The target is an Ecp2 effector protein domain-containing protein from Stachybotrys elegans.

Target sequence: MRSAVAIAVLAALVSAKVESPIEGYEVVEAGWKIEVEAGKPPVVLKGTVQEVLAQLEADYPETAAIAIDGIAAAASAEASAVPSESLDKRDYNLCRNFPVAMLRNVEEGVYYLRGVPGRPTLNGGRGVCARVSCSYNAAIWWCNDNPNRVELASFNDIANGAKVIADDCKQFYNSAGWMVSGQRFHDNNINVIVRENSC

Starting nanobody, numbered sequentially along the chain: QVQLAETGGGLVQPGGARTLSCAASESLDSLQFMGWYRQAPGKPRELVAEILFGVGEVYGDSLKGRFTISRDNAANTVNLQMNNLAPEDTALYYCNAIRPNAGRGGLYWGQGTQVTVSS

A model of the two together, with the target as the first chain:
Amino acid sequence: MRSAVAIAVLAALVSAKVESPIEGYEVVEAGWKIEVEAGKPPVVLKGTVQEVLAQLEADYPETAAIAIDGIAAAASAEASAVPSESLDKRDYNLCRNFPVAMLRNVEEGVYYLRGVPGRPTLNGGRGVCARVSCSYNAAIWWCNDNPNRVELASFNDIANGAKVIADDCKQFYNSAGWMVSGQRFHDNNINVIVRENSC
Amino acid sequence: QVQLAETGGGLVQPGGARTLSCAASESLDSLQFMGWYRQAPGKPRELVAEILFGVGEVYGDSLKGRFTISRDNAANTVNLQMNNLAPEDTALYYCNAIRPNAGRGGLYWGQGTQVTVSS
Repeated sequence: MRSAVAIAVLAALVSAKVESPIEGYEVVEAGWKIEVEAGKPPVVLKGTVQEVLAQLEADYPETAAIAIDGIAAAASAEASAVPSESLDKRDYNLCRNFPVAMLRNVEEGVYYLRGVPGRPTLNGGRGVCARVSCSYNAAIWWCNDNPNRVELASFNDIANGAKVIADDCKQFYNSAGWMVSGQRFHDNNINVIVRENSC
Repeated sequence: QVQLAETGGGLVQPGGARTLSCAASESLDSLQFMGWYRQAPGKPRELVAEILFGVGEVYGDSLKGRFTISRDNAANTVNLQMNNLAPEDTALYYCNAIRPNAGRGGLYWGQGTQVTVSS
């Protein structure tokens, strides 16, 4: 006979906040302004590119199909892509200044950022970061060092920063394979971070 | 601020051995990795070895097999064992370390220690 005794009411555990990639920086959810219907205001979705894709699949399946095609195209075009990286010679990297992730998992995140439509937006302040991709414990972040809000024309601007980190900062480790982490600083006072994170 | 102090440099005969040590002013547990770079006069700085804590080691392509990097927790140092030294190994050897999650403020360099292999 099963006892019908007491269900603990400890289900008030809030979801853990994603820890800031830089000590003292505020973390917000990444914002995605996506035009899902011509002539109508864009929708704003929140989260990583993987979470945004799931929302698109649920609520905007035609937009999701375009995104999936874009991801596949980005993956197949990787070796032949003309770099759209910043030509500003003041951009620079720091390598391995974060916990490392597997290179192939970082590159998958890059393909998602190139394929899923939308414009990134991030609050200003005294350092604000948002995670734009996380899967297979590989994360891509961007951070805003400006006092004011920033909106970029495309997530390709973040993807390009992440791709440069992946190419320039990768290192082969015995038993672990190709691993990478780093941070790319741009002249407009944003930076992109590639690192290991729990997803 | 992490302070890094290299020791163990000096003159050595060809074929000789030497151990460099890099002491950190805080626990190695707070650092991502430590490594050694070298720069000979008129040449670009090159990777000698790095140890990524919890992951593994990497060596410069021409240095594999002669040099070994290791972590000594009791001494709070990262050491570079250099064997079978040749005149082309003459350089200023720099230790570096990375504190994770600190952005540009997390990269630290030592002052360097000279290793000279006399002919």

All structures here are predicted, and every binding outcome comes from scoring their interfaces, not from measurement.

## Mutant 1

What happens with tyrosine in place of the binder's Val55 and serine in place of its Asn101? Val55, in CDR2, rests on target Tyr173. Asn101, in CDR3, hydrogen-bonds to target Arg195 and, backbone to backbone, with target Glu23 and Asn97.

The mutant scores below the starting design, which remains the parent. No reliable binding pose emerges, so contacts cannot explain the loss.

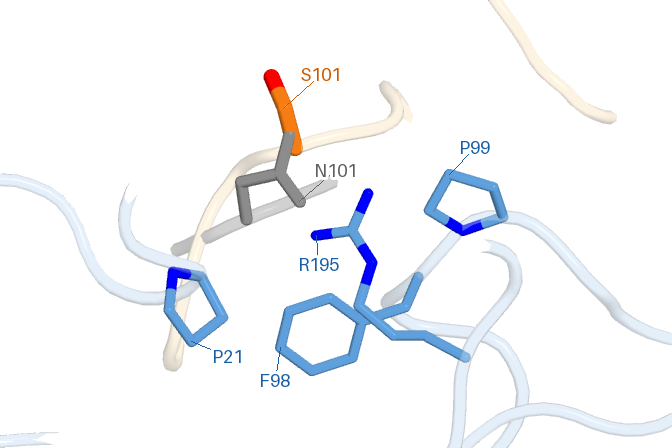
Serine in place of Asn101 near target Phe98, Pro99 and Arg195, with the old side chain gray, the new orange and target residues blue. Here and below, any dashes link polar atoms that lie close in one sampled model; only those that persist from model to model count as bonds in the text.

## Mutant 2

How does alanine fare in place of Val58, a CDR2 residue lying against target Gln171 and Tyr173?

It outperforms the parent in silico and is carried forward. Alanine keeps both contacts, while binder Glu57 gains a backbone hydrogen bond with target Asn174 and binder Glu50 settles against target Tyr173. The smaller side chain may let CDR2 sit closer.

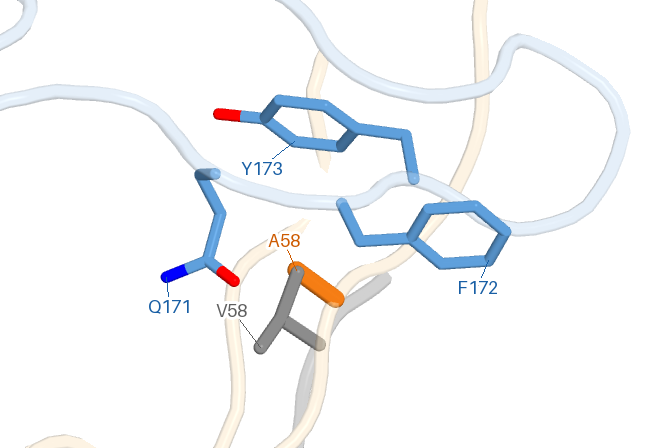
Alanine in place of Val58, beside target Gln171, Phe172 and Tyr173.

## Mutant 3

What if CDR3 carries leucine in place of Ile98 and tyrosine in place of Asn101? In this parent, Ile98 contacts target Arg96 and Asn97, while Asn101 hydrogen-bonds with target Glu23 and Arg195.

This mutant is predicted to bind more tightly and becomes the parent. Leu98 contacts only target Asn97. Tyr101 pairs its backbone with that same residue and lies against target Phe98 and Pro99, a nonpolar patch that plausibly suits an aromatic ring. This comparison cannot divide the credit.

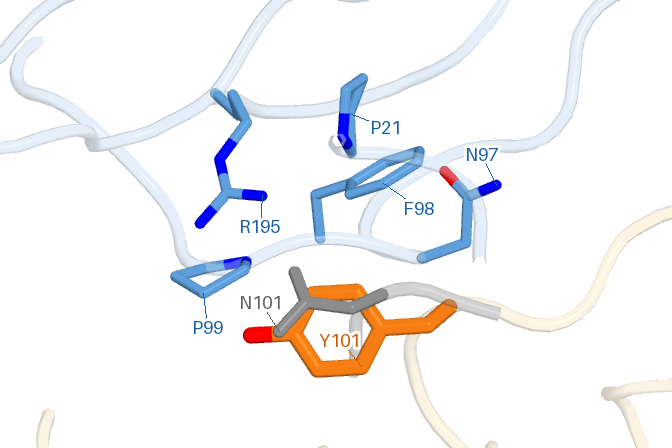
Tyrosine in place of Asn101, near target Asn97, Phe98, Pro99 and Arg195.

## Mutant 4

Gly103 in CDR3 only grazes target Leu94. What does arginine do in its place?

The result is inferior by the score, and the parent stays. Arg103 reaches target Glu23, an opposite charge, so the new contact does not explain the decline.

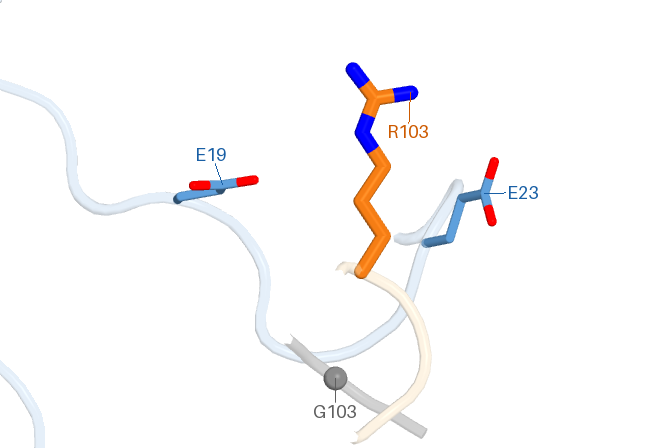
Arginine in place of Gly103 near target Glu19 and Glu23, with the parent overlaid on the mutant's pose.

## Mutant 5

How does CDR2 respond to tyrosine in place of Glu50 and methionine in place of Ala58? Glu50 forms a salt bridge with target Arg96 and a hydrogen bond to target Tyr173. Ala58 sits against target Gln171 and Tyr173.

The pair scores far below the parent and is dropped, with no dependable pose to inspect. Losing the charge pair, crowding position 58, or both could be responsible.

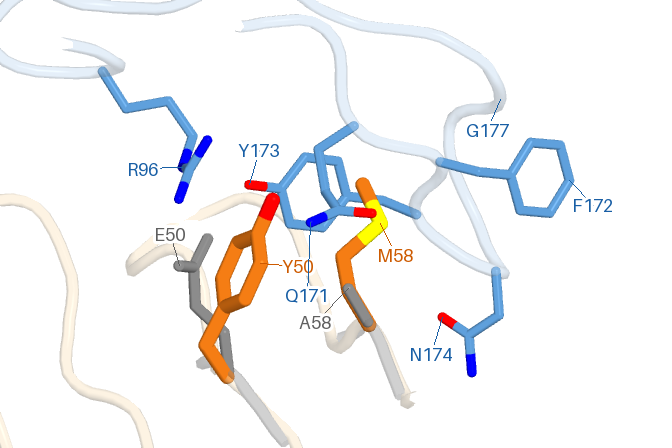
Tyrosine in place of Glu50 and methionine in place of Ala58, overlaid on the parent's pose near target Arg96, Gln171 and Tyr173.

## Mutant 6

What comes of threonine in place of Glu57 together with arginine in place of Gly103? Glu57, in CDR2, hydrogen-bonds with target Asn174 through backbone and side chain, while Gly103 brushes target Leu94.

Predicted binding is weaker, so the parent is kept. Thr57 retains the backbone pairing and a side-chain bond with target Asn174, but Arg103 finds no consistent partner. Arginine is the likelier cause, given its result alone.

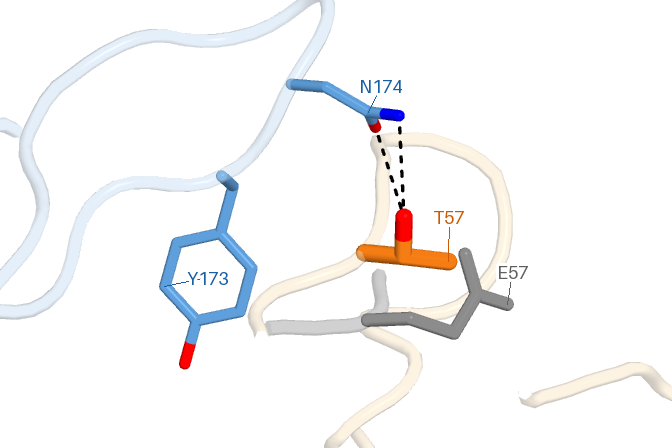
Threonine in place of Glu57, beside target Tyr173 and Asn174.

## Mutant 7

And what about only threonine in place of Glu57, the partner of target Asn174?

The mutation is predicted to be tolerated, scoring about level with the parent, which stays. The backbone pairing survives as the binder shifts, and its Tyr101, Ala102 and Arg104 gain contacts with target Arg195, Glu19 and Glu23, respectively. Position 57 probably contributes mainly through its backbone.

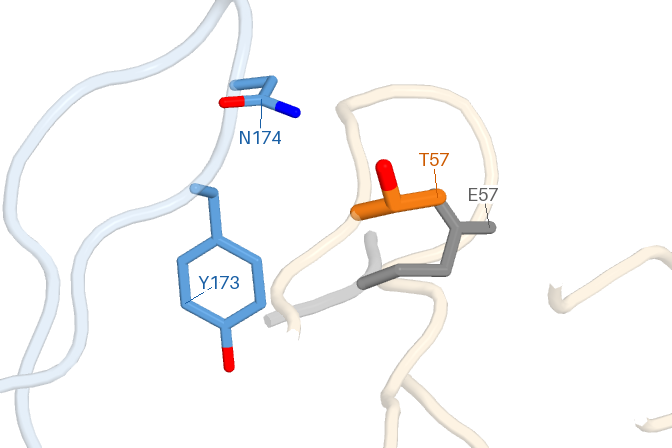
Target Tyr173 and Asn174, with threonine in place of binder Glu57.

## Mutant 8

What is the effect of tyrosine in place of Phe33 plus arginine in place of Gly103? Phe33, in CDR1, leans on target Arg96, and Gly103 skims target Leu94.

The mutant underperforms in silico and is set aside. Tyr33 still leans on target Arg96, and Arg103 lightly touches target Ile22 and Tyr25. These contacts reveal no clear cause.

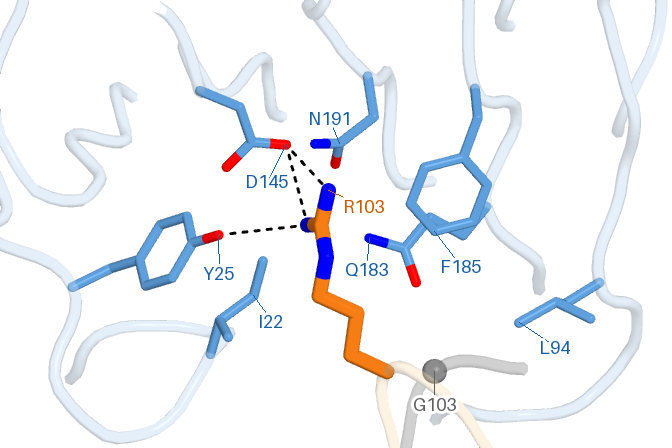
Arginine in place of Gly103, near target Ile22, Tyr25 and Leu94.

## Mutant 9

How do proline in place of Glu50 and lysine in place of Ala102 fare? Glu50 bonds with target Arg96 and Tyr173, whereas Ala102, in CDR3, has no regular partner.

Together they are predicted to be severely damaging, and neither is kept. The pose is too uncertain to read. Proline cannot form the salt bridge and may distort the strand, though lysine could also contribute.

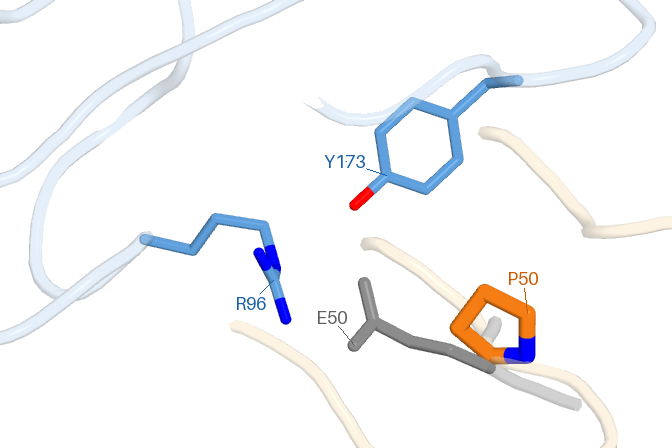
Proline in place of Glu50, overlaid on the parent's pose near target Arg96 and Tyr173.

## Mutant 10

Binder Tyr101 pairs backbones with target Asn97 and covers target Phe98 and Pro99. What happens with proline in its place?

It scores below the parent, so tyrosine stays. Pro101 makes no lasting target contact, probably because proline lacks both the aromatic ring and a backbone hydrogen-bond donor.

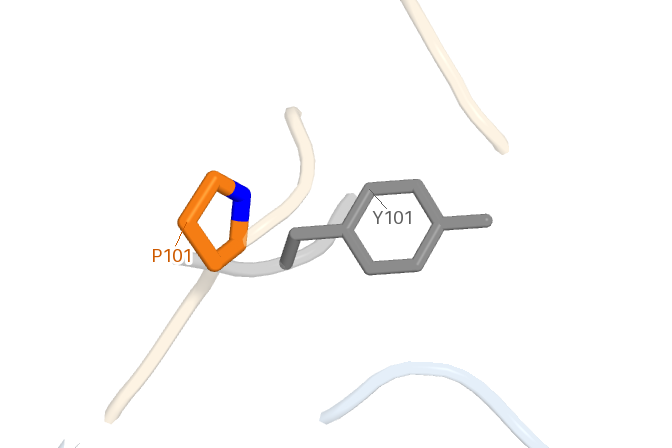
Proline in place of binder Tyr101.

## Mutant 11

What does leucine do in place of the binder's Pro100, a CDR3 residue that just reaches target Asn97?

The mutant is predicted to bind more weakly and is not retained. Leu100 meets target Pro99, and the binder moves. That repositioning may cost more than the added nonpolar contact provides.

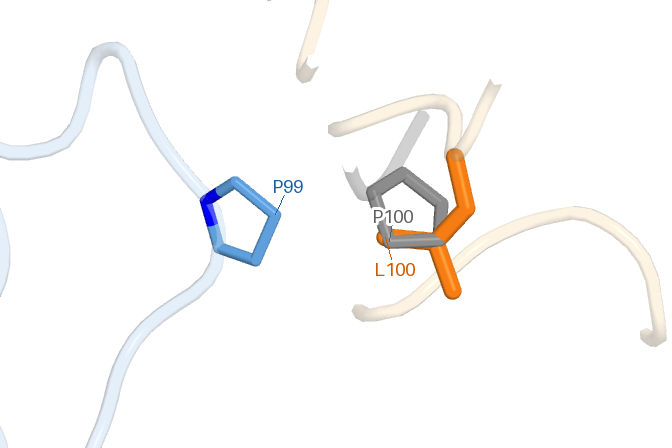
Leucine in place of Pro100 near target Pro99, with the parent overlaid on the mutant's pose.

## Mutant 12

What if isoleucine returns in place of Leu98, which rests against target Asn97?

The reversion is far inferior by the score, so leucine stays. Ile98 contacts target Arg96 and Asn97, and binder Tyr37 gains a hydrogen bond to that arginine. These added contacts do not explain the loss, but isoleucine's branching near the backbone may fit this version of CDR3 poorly.

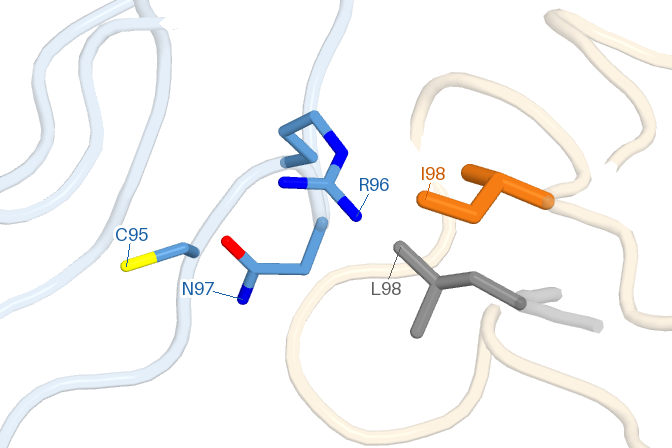
Isoleucine in place of Leu98, beside target Cys95, Arg96 and Asn97.

## Mutant 13

How does CDR3 fare with lysine in place of Pro100 and arginine in place of Gly103? The old residues graze target Asn97 and Leu94, respectively.

The pair is superior by the score, and this mutant becomes the parent. Lys100 brushes target Asn97, Arg103 skims target Ile22, Tyr25 and Leu94, and binder Ala102 gains a backbone hydrogen bond to target Asn97. Since arginine alone underperforms, lysine appears to help in its company, perhaps by letting the loop rearrange. Lysine alone is untested.

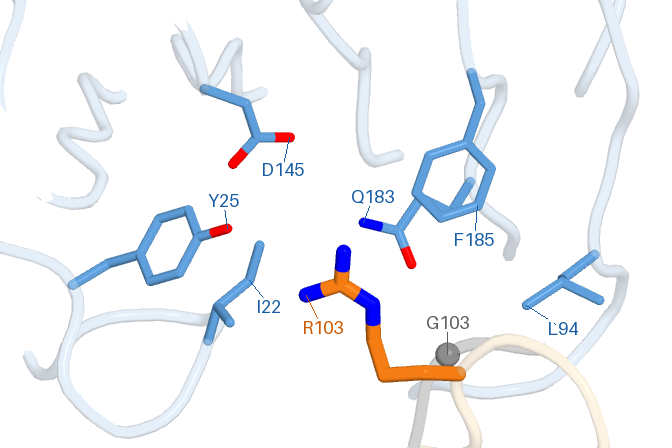
Arginine in place of Gly103, with target Ile22, Tyr25 and Leu94.

## Mutant 14

What follows from tyrosine in place of Phe33 and threonine in place of Glu57? Phe33 lies against target Arg96, and Glu57 pairs backbones with target Asn174.

The mutant greatly underperforms the parent in silico and is dropped. Both new residues keep their partners and add hydrogen bonds to them, but the binder shifts. Its Gln32 loses hydrogen bonds to the backbone of target Arg96 and Phe98, and its Val55 leaves target Val100. Tyrosine's hydroxyl may displace Gln32, although threonine's tolerance in an earlier parent does not clear it here.

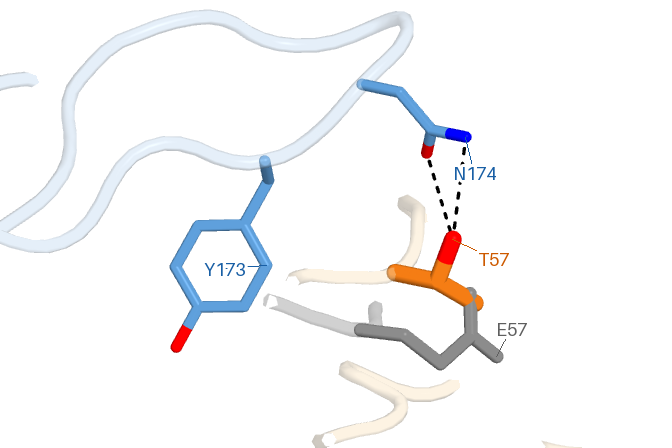
Threonine in place of Glu57, near target Tyr173 and Asn174.

## Mutant 15

What about glycine in place of Leu52 with methionine in place of Ala102? Leu52, in CDR2, nestles against target Val100 and Tyr173, while Ala102's backbone bonds to target Asn97.

Binding is predicted to be much weaker, and the parent stands. Gly52 holds no stable contact, and Met102 only skims target Asn97, Phe98 and Pro99. The binder repositions, gaining contacts elsewhere but losing those of its Gln32 and Phe33. Removing leucine's nonpolar bulk is a plausible cause, though neither mutation is isolated.

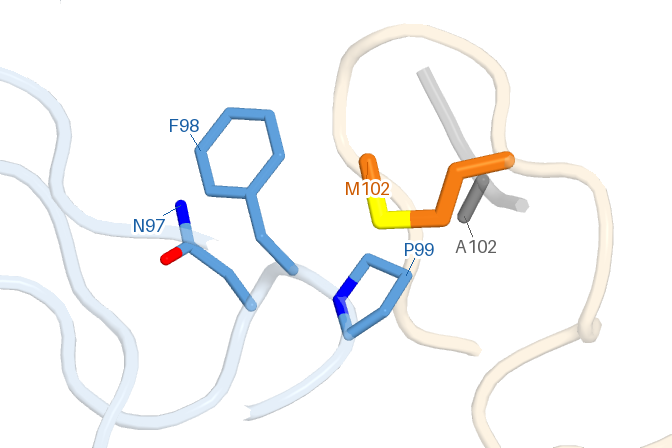
Methionine in place of Ala102 near target Asn97, Phe98 and Pro99, with the parent overlaid on the mutant's pose.

## What the predictions favor

The best design is mutant 13, which scores far above the start and carries the new residues Ala58, Leu98, Lys100, Tyr101 and Arg103.

Final sequence: QVQLAETGGGLVQPGGARTLSCAASESLDSLQFMGWYRQAPGKPRELVAEILFGVGEAYGDSLKGRFTISRDNAANTVNLQMNNLAPEDTALYYCNALRKYARRGGLYWGQGTQVTVSS

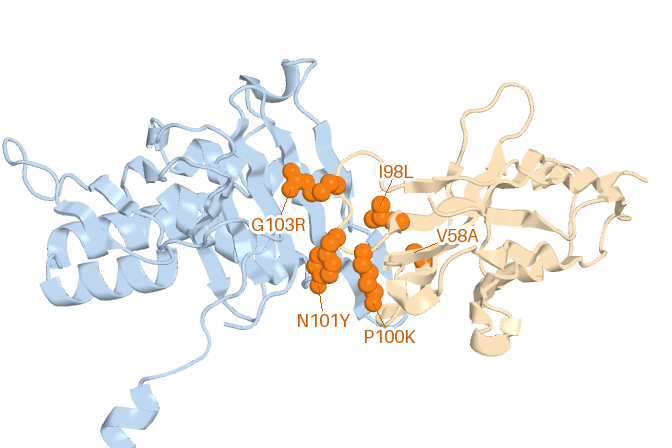
The final complex, with the target pale blue, the binder pale orange and side chains that differ from the start as orange spheres.

The predictions favor a binder that grips two stretches of the target. Along target Arg96 to Pro99, they favor the binder's acidic Glu50 and aromatic Phe33 against the arginine, polar Gln32 bonding to the backbone, leucine at 98 and an aromatic ring at 101. Around target Gln171 to Ser175, they favor the binder's nonpolar Leu52 and Val55 on target Tyr173 and nearby Val100, a small side chain at 58, and backbone pairing at 57. Single mutations support the choices at 58, 98 and 101 most directly.

The predictions discourage isoleucine at binder position 98, leucine at 100, proline at 101, and arginine at 103 without Lys100. Less certainly, because the evidence comes from paired mutations, they also discourage removing Glu50's charge, stripping Leu52's side chain or adding a hydroxyl to Phe33.